User: Which surface does the binder cover on this target, a helix-turn-helix domain-containing protein from Streptomyces? The binder is a nanobody, and these are the sequences.

Target: MLRLATDVLREKATEAGHETQEDIAGHAGIDRSALSRLMAGHTTPTLATVRRLAMAYGVPMDDLVIERVPVKATGAPKVHGRPEPVQRVPA

Starting nanobody: QVQLVESGGGLVQAGGSLRLSCAASGSIDYIYNMGWYRQAPGKQRELVAAIYGYGKLRYADSVKGRFTLSRDNAKNTVYLQMNSLKPEDTAVYYCNVVSNGNYWGQGTQVTVSS

Predicted starting complex, target first:
């Protein structure tokens, strides 16, 4: 799954004196509620949103997008109600 | 496609005033953000003041009450009125406009002497 690279965005926002998500959204011209969901890792960013953030902060688009692998996709078995420390089974 | 012309910088004594202007021209569809940043020697560029879409104003804490940002929409021009200037306000001031791209001015020097 593709997600926003939130650490990169936070670093650039801090350098620019943008202290809140409202500052980030206002600077880049994107919807604040959509940014909130992106920063929480709940949604996949659209190409348009990645482009706006990249332009607004002078960051390559590739630096703003990361590939996330769901825990179940790693093959780790789900254990009873309380998770064990996850170890990759024979890969 | 968008050109920014900054003016109004210069040398002023502490306690004095300056007014910066930044006129945007060219192919401008919609302006999401206009504002001023500054960079002193050996320091990172920092936000001074910005107008976000629909007129929302943002000021750095260090300039609140002393600087006033305003906009003339008919001229796509933003102004920074700087009052009660201090030596620590000495920097190159850059205009920034975010529209169909992110555009920066060449910078205008502001020097505040003791």
């Amino acid at each position: 799954m593709l997600r926003l690279a939130t650490d990169v965005l936070r670093e650039k926002a801090t350098e620019a004196g943008h202290e809140t998500q409202e500052d980030i959204a206002g600077h880049a011209g994107i919807d604040r509620s959509a940014l909130s969901r992106l920063m929480a890792g709940h949604t996949t960013p659209t190409l348009a949103t990645v482009r706006r953030l990249a332009m607004a902060y002078g960051v390559p688009m590739d630096d703003l997008v990361i590939e996330r692998v769901p825990v179940k996709a790693t093959g780790a078995p789900k254990v009873h109600g309380r998770p064990e420390p996850v170890q990759r089974v024979p890969a | 496609q968008v050109q920014l012309v900054e003016s109004g910088g210069g040398l002023v004594q502490a306690g004095g005033s300056l007014r910066l202007s930044c006129a945007a021209s060219g192919s401008i569809d919609y302006i999401y953000n206009m504002g001023w940043y500054r960079q002193a020697p050996g320091k990172q560029r920092e936000l001074v003041a910005a107008i976000y879409g629909y007129g929302k104003l943002r000021y750095a804490d260090s300039v609140k009450g002393r600087f006033t940002l305003s906009r003339d929409n008919a001229k796509n021009t933003v102004y920074l009125q700087m009052n009660s200037l201090k030596p620590e306000d000495t920097a190159v001031y850059y205009c920034n406009v975010v529209s169909n791209g992110n555009y920066w001015g060449q910078g205008t020097q502001v020097t505040v002497s003791s």

Reply: The surface in question is a patch of helices and adjoining loops, with a mix of charged, polar and nonpolar residues. The starting nanobody has no reliably predicted position on it. Every structure and change in binding described here is computed, not measured. Numbering runs sequentially along each chain, without an antibody scheme.

User: Where does R58H, in the binder's CDR2, stand relative to the starting design?

Reply: Behind it, by prediction. Histidine is shorter than arginine and mostly uncharged, but neither version settles convincingly on the target, so contacts cannot explain the loss.

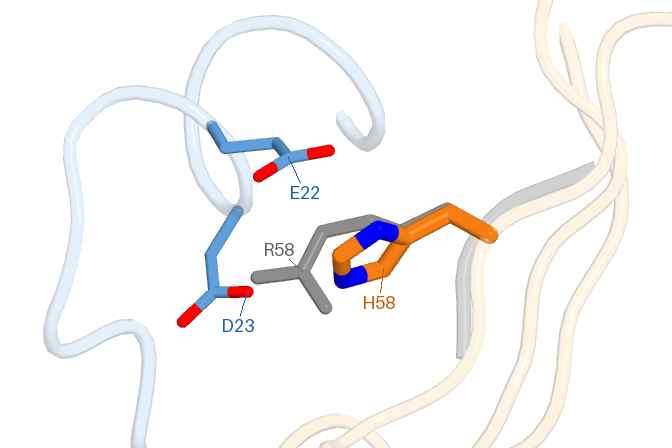
R58H near target Glu22 and Asp23, with the old side chain gray, the new one orange and target residues blue, as in all the close-ups. Dashes in these pictures mark polar contacts in a single prediction; the text counts only contacts that most of the models share.

User: Could R58M strengthen binding?

Reply: No, it is predicted to weaken it. Methionine is long and flexible but neutral. The placement stays uncertain, so it is only a guess that the missing charge matters.

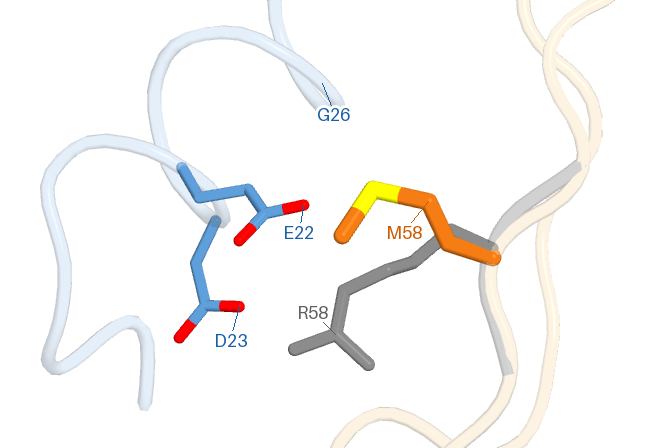
R58M with target Glu22, Asp23 and Gly26.

User: Is N96L, in CDR3, a gain, a loss or neutral?

Reply: A predicted loss. Leucine replaces a polar amide with a hydrophobic group of similar size, and there is no trustworthy interface to show why that hurts.

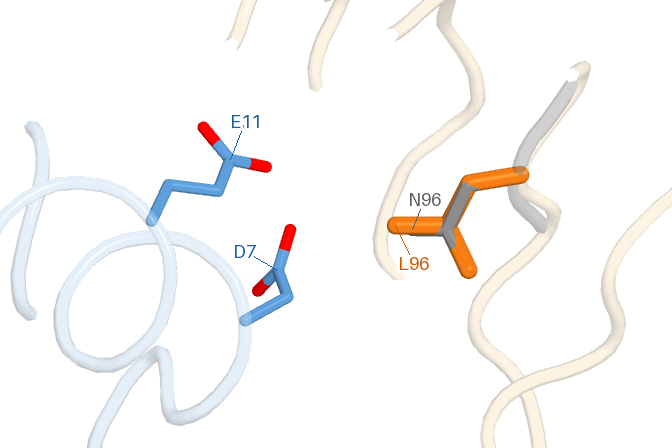
N96L with target Asp7 and Glu11.

User: How does Y52N, in CDR2, compare with the best design so far?

Reply: It falls behind in the predictions. An aromatic ring gives way to a small amide, but with the binder still unplaced, no lost contact can be named.

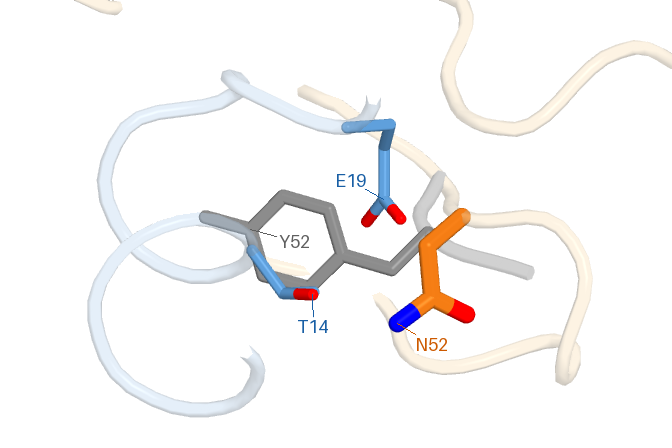
Y52N with target Thr14 and Glu19.

User: Could N33L, in CDR1, improve binding?

Reply: No, computed binding drops. Leucine cannot hydrogen-bond through its side chain as asparagine can, though the pose is too uncertain to confirm that as the cause.

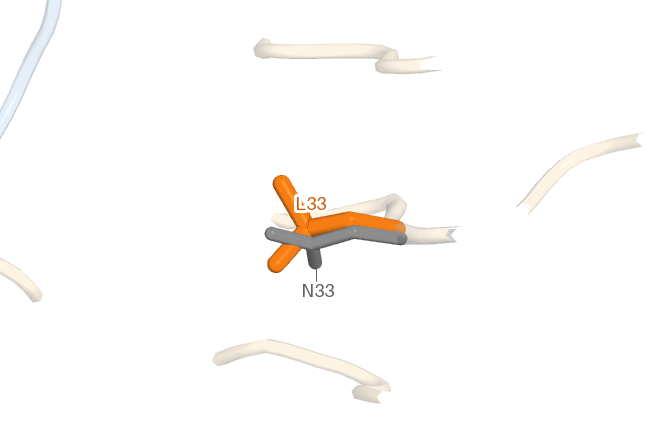
N33L, with no target residue close enough to be drawn.

User: How would you label N33R?

Reply: A predicted loss. Arginine adds length and positive charge, and again no dependable pose emerges to explain the result. The starting design remains the best so far.

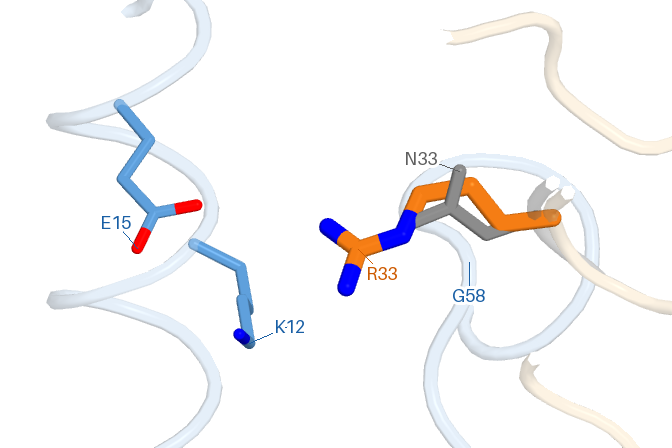
N33R with target Lys12, Glu15 and Gly58.

User: Where does Y52F stand?

Reply: Ahead, by prediction, and it becomes the best design so far. The binder now has a credible pose, with Phe52 resting against target Gly26 and His27. Glycine has no side chain, so a flat ring can lie close to the helix there. Since removing only the hydroxyl helps and asparagine hurts, the spot appears to suit a nonpolar ring.

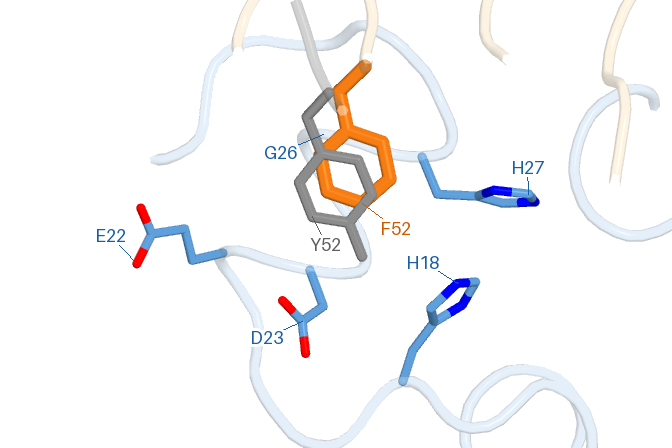
Y52F with target His18, Glu22, Asp23, Gly26 and His27.

User: Could N33S on top of that boost binding?

Reply: Yes, modelled binding improves, and the change is kept. Asn33 hydrogen-bonds to the backbone of target His27, while Ser33 both hydrogen-bonds to that residue and packs against it. With leucine and arginine faring worse earlier, a small polar group seems to fit best.

Other contacts rearrange and may contribute. Binder Tyr32 meets target Gly29, binder Leu47 meets target Gly17, and binder Lys56 forms a salt bridge with target Asp23. Meanwhile binder Tyr37, Gly53 and Asn102 give up contacts with target His18, Gly26 and Ala56, respectively.

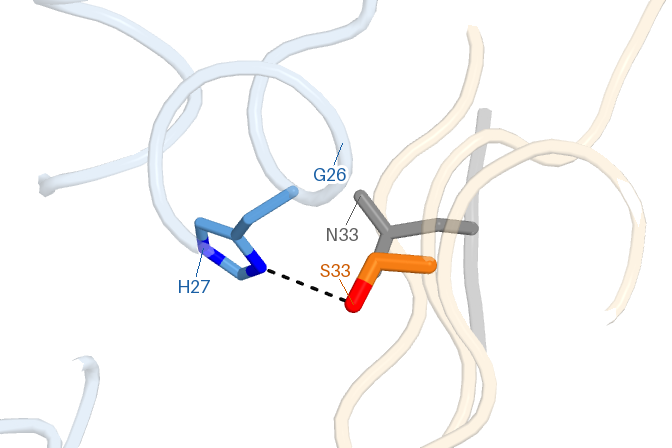
N33S with target Gly26 and His27.

User: Gain, loss or neutral for R58K?

Reply: A predicted gain, and it is carried forward. Arg58 forms salt bridges with target Glu19 and Asp23 and lies against Glu19. Lys58 keeps all that and also packs against Asp23. Its smaller charged tip may fit these acidic residues more snugly. The need for a positive charge would also account for the earlier histidine and methionine mutants.

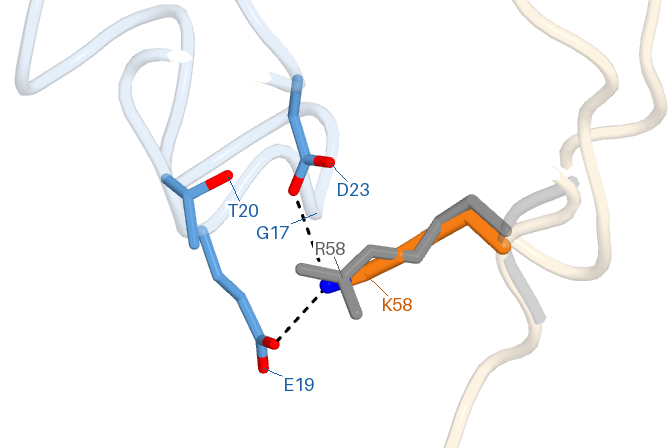
R58K with target Gly17, Glu19, Thr20 and Asp23.

User: How does S33H compare with the best design so far?

Reply: It is predicted to be far behind. Ser33 sits hydrogen-bonded against target His27, whereas with histidine the binder can no longer be placed reliably. The ring is probably too bulky, in keeping with serine being the smallest and most favored residue tried here.

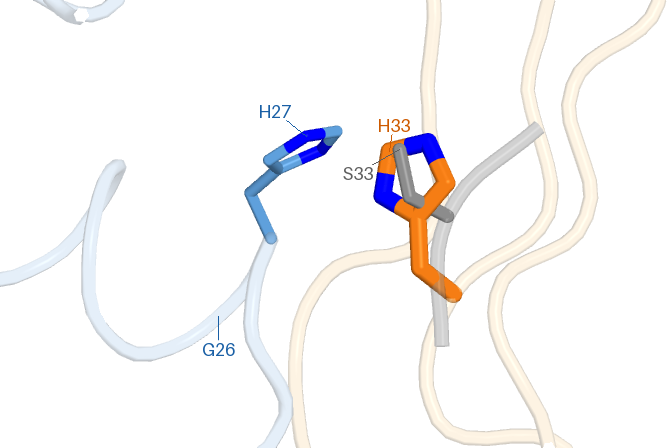
S33H with target Gly26 and His27.

User: Could G101R, in CDR3, raise affinity?

Reply: No, predicted affinity stays about level, and Gly101 is retained. Glycine and arginine alike only graze target Met55, suggesting that this side chain has little part in the interface. The backbone of binder Asn100 gains a hydrogen bond to target Arg51, without evident benefit.

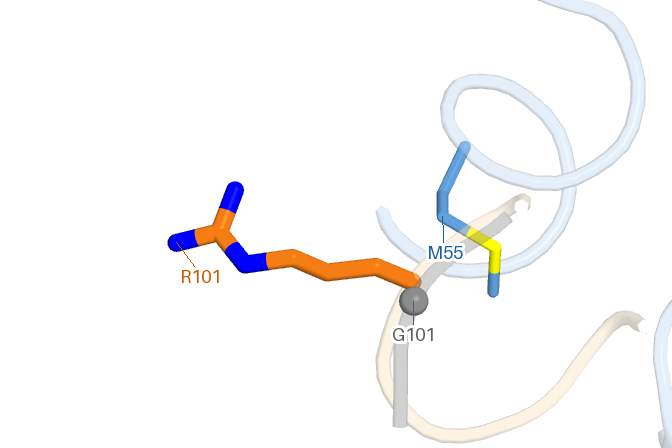
G101R with target Met55.

User: What label does V98G, also in CDR3, get?

Reply: A large predicted loss. Val98 nestles against target His27 and Ala56, while glycine only brushes His27. The binder shifts: its Leu47 leaves target Gly17, and at target Asp23 it loses the Lys56 salt bridge and the Lys58 packing. New contacts from binder Tyr32 to target Ala28 and binder Tyr37 to target His18 do not compensate. Valine apparently fills a space between helices and steadies the whole pose.

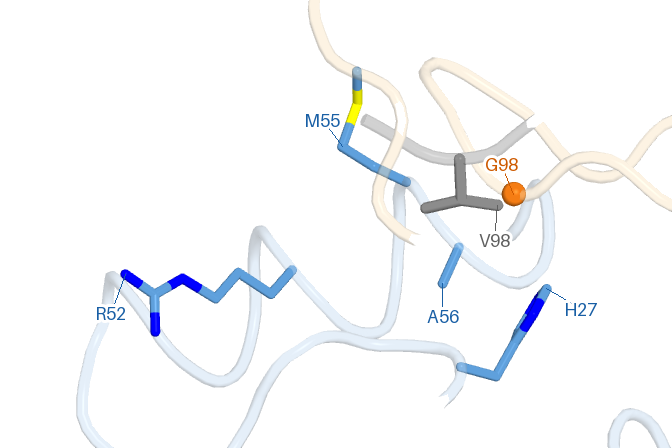
V98G with target His27, Arg52, Met55 and Ala56.

User: Where does N102Y, further along CDR3, stand?

Reply: Far behind, according to the prediction. Asn102 hydrogen-bonds to the backbone of target Met55 and Ala56 and rests against Met55. With tyrosine, the pose becomes uncertain. Near a helix end, backbone groups are often free to pair with a short amide, and a large ring probably cannot reproduce that geometry.

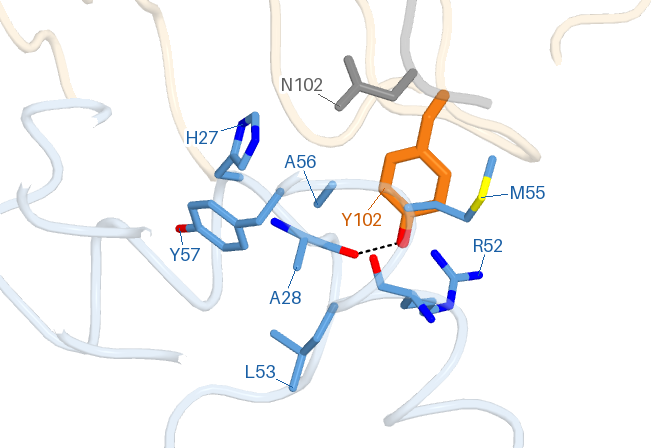
N102Y with target His27, Arg52, Met55, Ala56 and Tyr57.

User: Could Y32S, in CDR1, boost binding?

Reply: Yes, it is predicted to, and this mutant becomes the best design so far. Tyr32 leans on target Gly29 and Arg52. Ser32 instead hydrogen-bonds to Arg52 and to the backbone of target His27, so a short hydroxyl seems to serve better than bulk. The bond from binder Asn100's backbone to target Arg51 appears too, though it brought no evident gain with G101R.

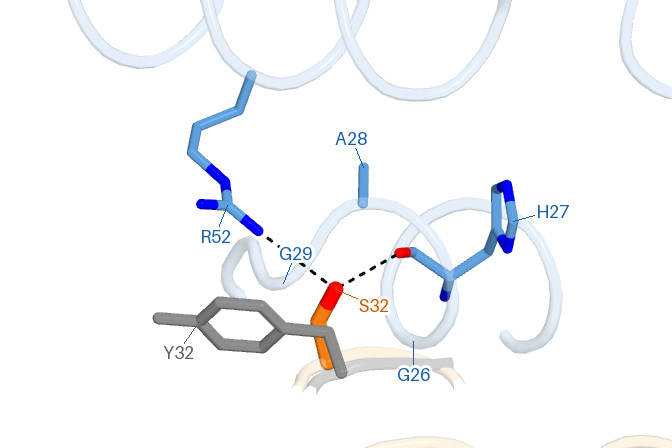
Y32S with target Gly26, His27, Ala28, Gly29 and Arg52.

User: And is S32L a gain, a loss or neutral?

Reply: A large computed loss. Leucine gives up serine's hydrogen bonds and only skims target Gly26, Ala28, Gly29 and Arg52. The backbone bonds from binder Ser99 and Asn100 to target Arg52 and Arg51 also go, as does the packing of binder Lys58 on target Glu19. Like tyrosine, leucine may be too large to place a polar group where serine does, and it has none to offer anyway.

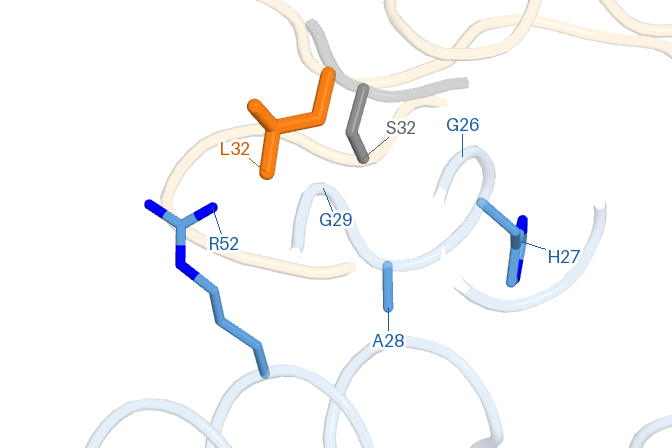
S32L with target Gly26, His27, Ala28, Gly29 and Arg52.

User: How does K58H compare with the best design so far?

Reply: It trails by a wide margin in the predictions. His58 still touches target Glu19, but the salt bridges to Glu19 and Asp23 vanish, along with the packing against Asp23. Binder Asn100 also loses its bond to target Arg51. Histidine probably lacks both the charge and the reach these acids call for.

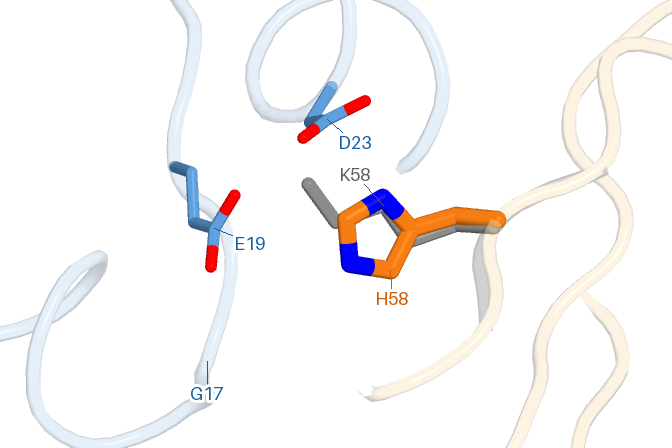
K58H with target Gly17, Glu19 and Asp23.

User: Could N96G improve binding?

Reply: No, predicted binding falls sharply. Asn96 makes only glancing contact with target His27, yet with glycine no reliable pose remains. So slight a contact does not explain this. As leucine also did worse, asparagine may help shape the base of CDR3.

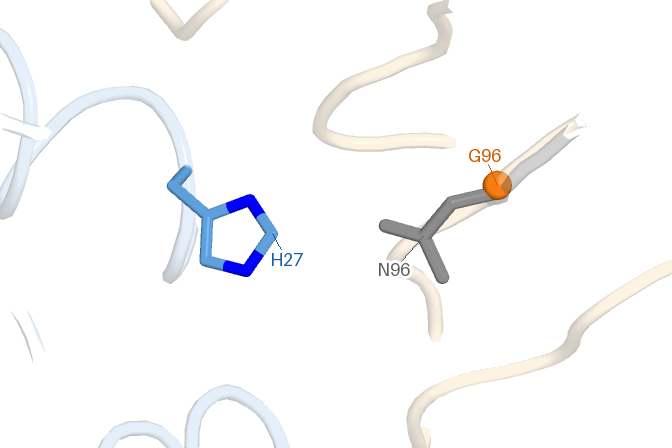
N96G with target His27, the mutant laid onto the earlier design's pose.

User: Which design is best overall?

Reply: The one carrying Y32S, N33S, Y52F and R58K. It is predicted to bind far better than the start, with a confidently modelled interface.

Final nanobody: QVQLVESGGGLVQAGGSLRLSCAASGSIDYISSMGWYRQAPGKQRELVAAIFGYGKLKYADSVKGRFTLSRDNAKNTVYLQMNSLKPEDTAVYYCNVVSNGNYWGQGTQVTVSS

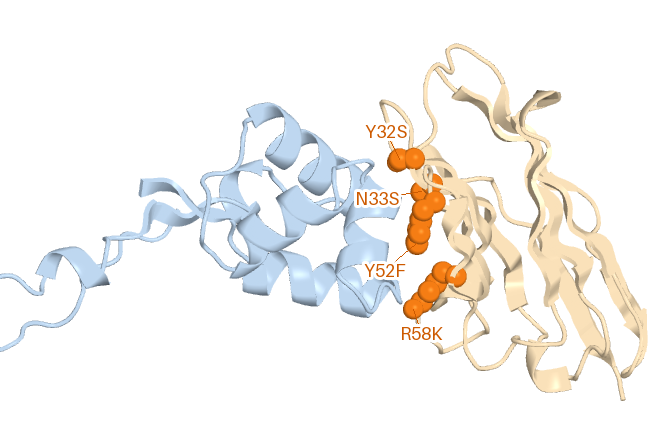
The whole final complex, with the target pale blue, the binder pale orange and the side chains that differ from the start as orange spheres.

User: What does this target want from a binder?

Reply: Around target His27, the predictions favor small hydrogen-bonding side chains at binder positions 32 and 33, with Ser32 also reaching target Arg52. They favor a nonpolar ring at binder position 52, lying over target Asp23, Gly26 and His27.

The acidic patch suits long, positive side chains. Binder Lys58 pairs with target Glu19 and Asp23, and in the final model binder Lys56 pairs with target Glu22. Nearby, framework Tyr37 hydrogen-bonds to target His18 and framework Leu47 rests on target Gly17. Positions 37, 47 and 56 are not varied, so their importance is untested.

In CDR3, the predictions favor hydrophobic Val98 against target Ala56 and the Asn102 amide against the backbone of target Met55 and Ala56. The backbones of binder Ser99 and Asn100 bond to target Arg52 and Arg51, and binder position 101 tolerates glycine or arginine.

The changes the predictions disfavor are bulky side chains at binder positions 32, 33 and 102, losing the ring at 52 or the charge at 58, stripping the side chain from 98, and replacing Asn96 with leucine or glycine.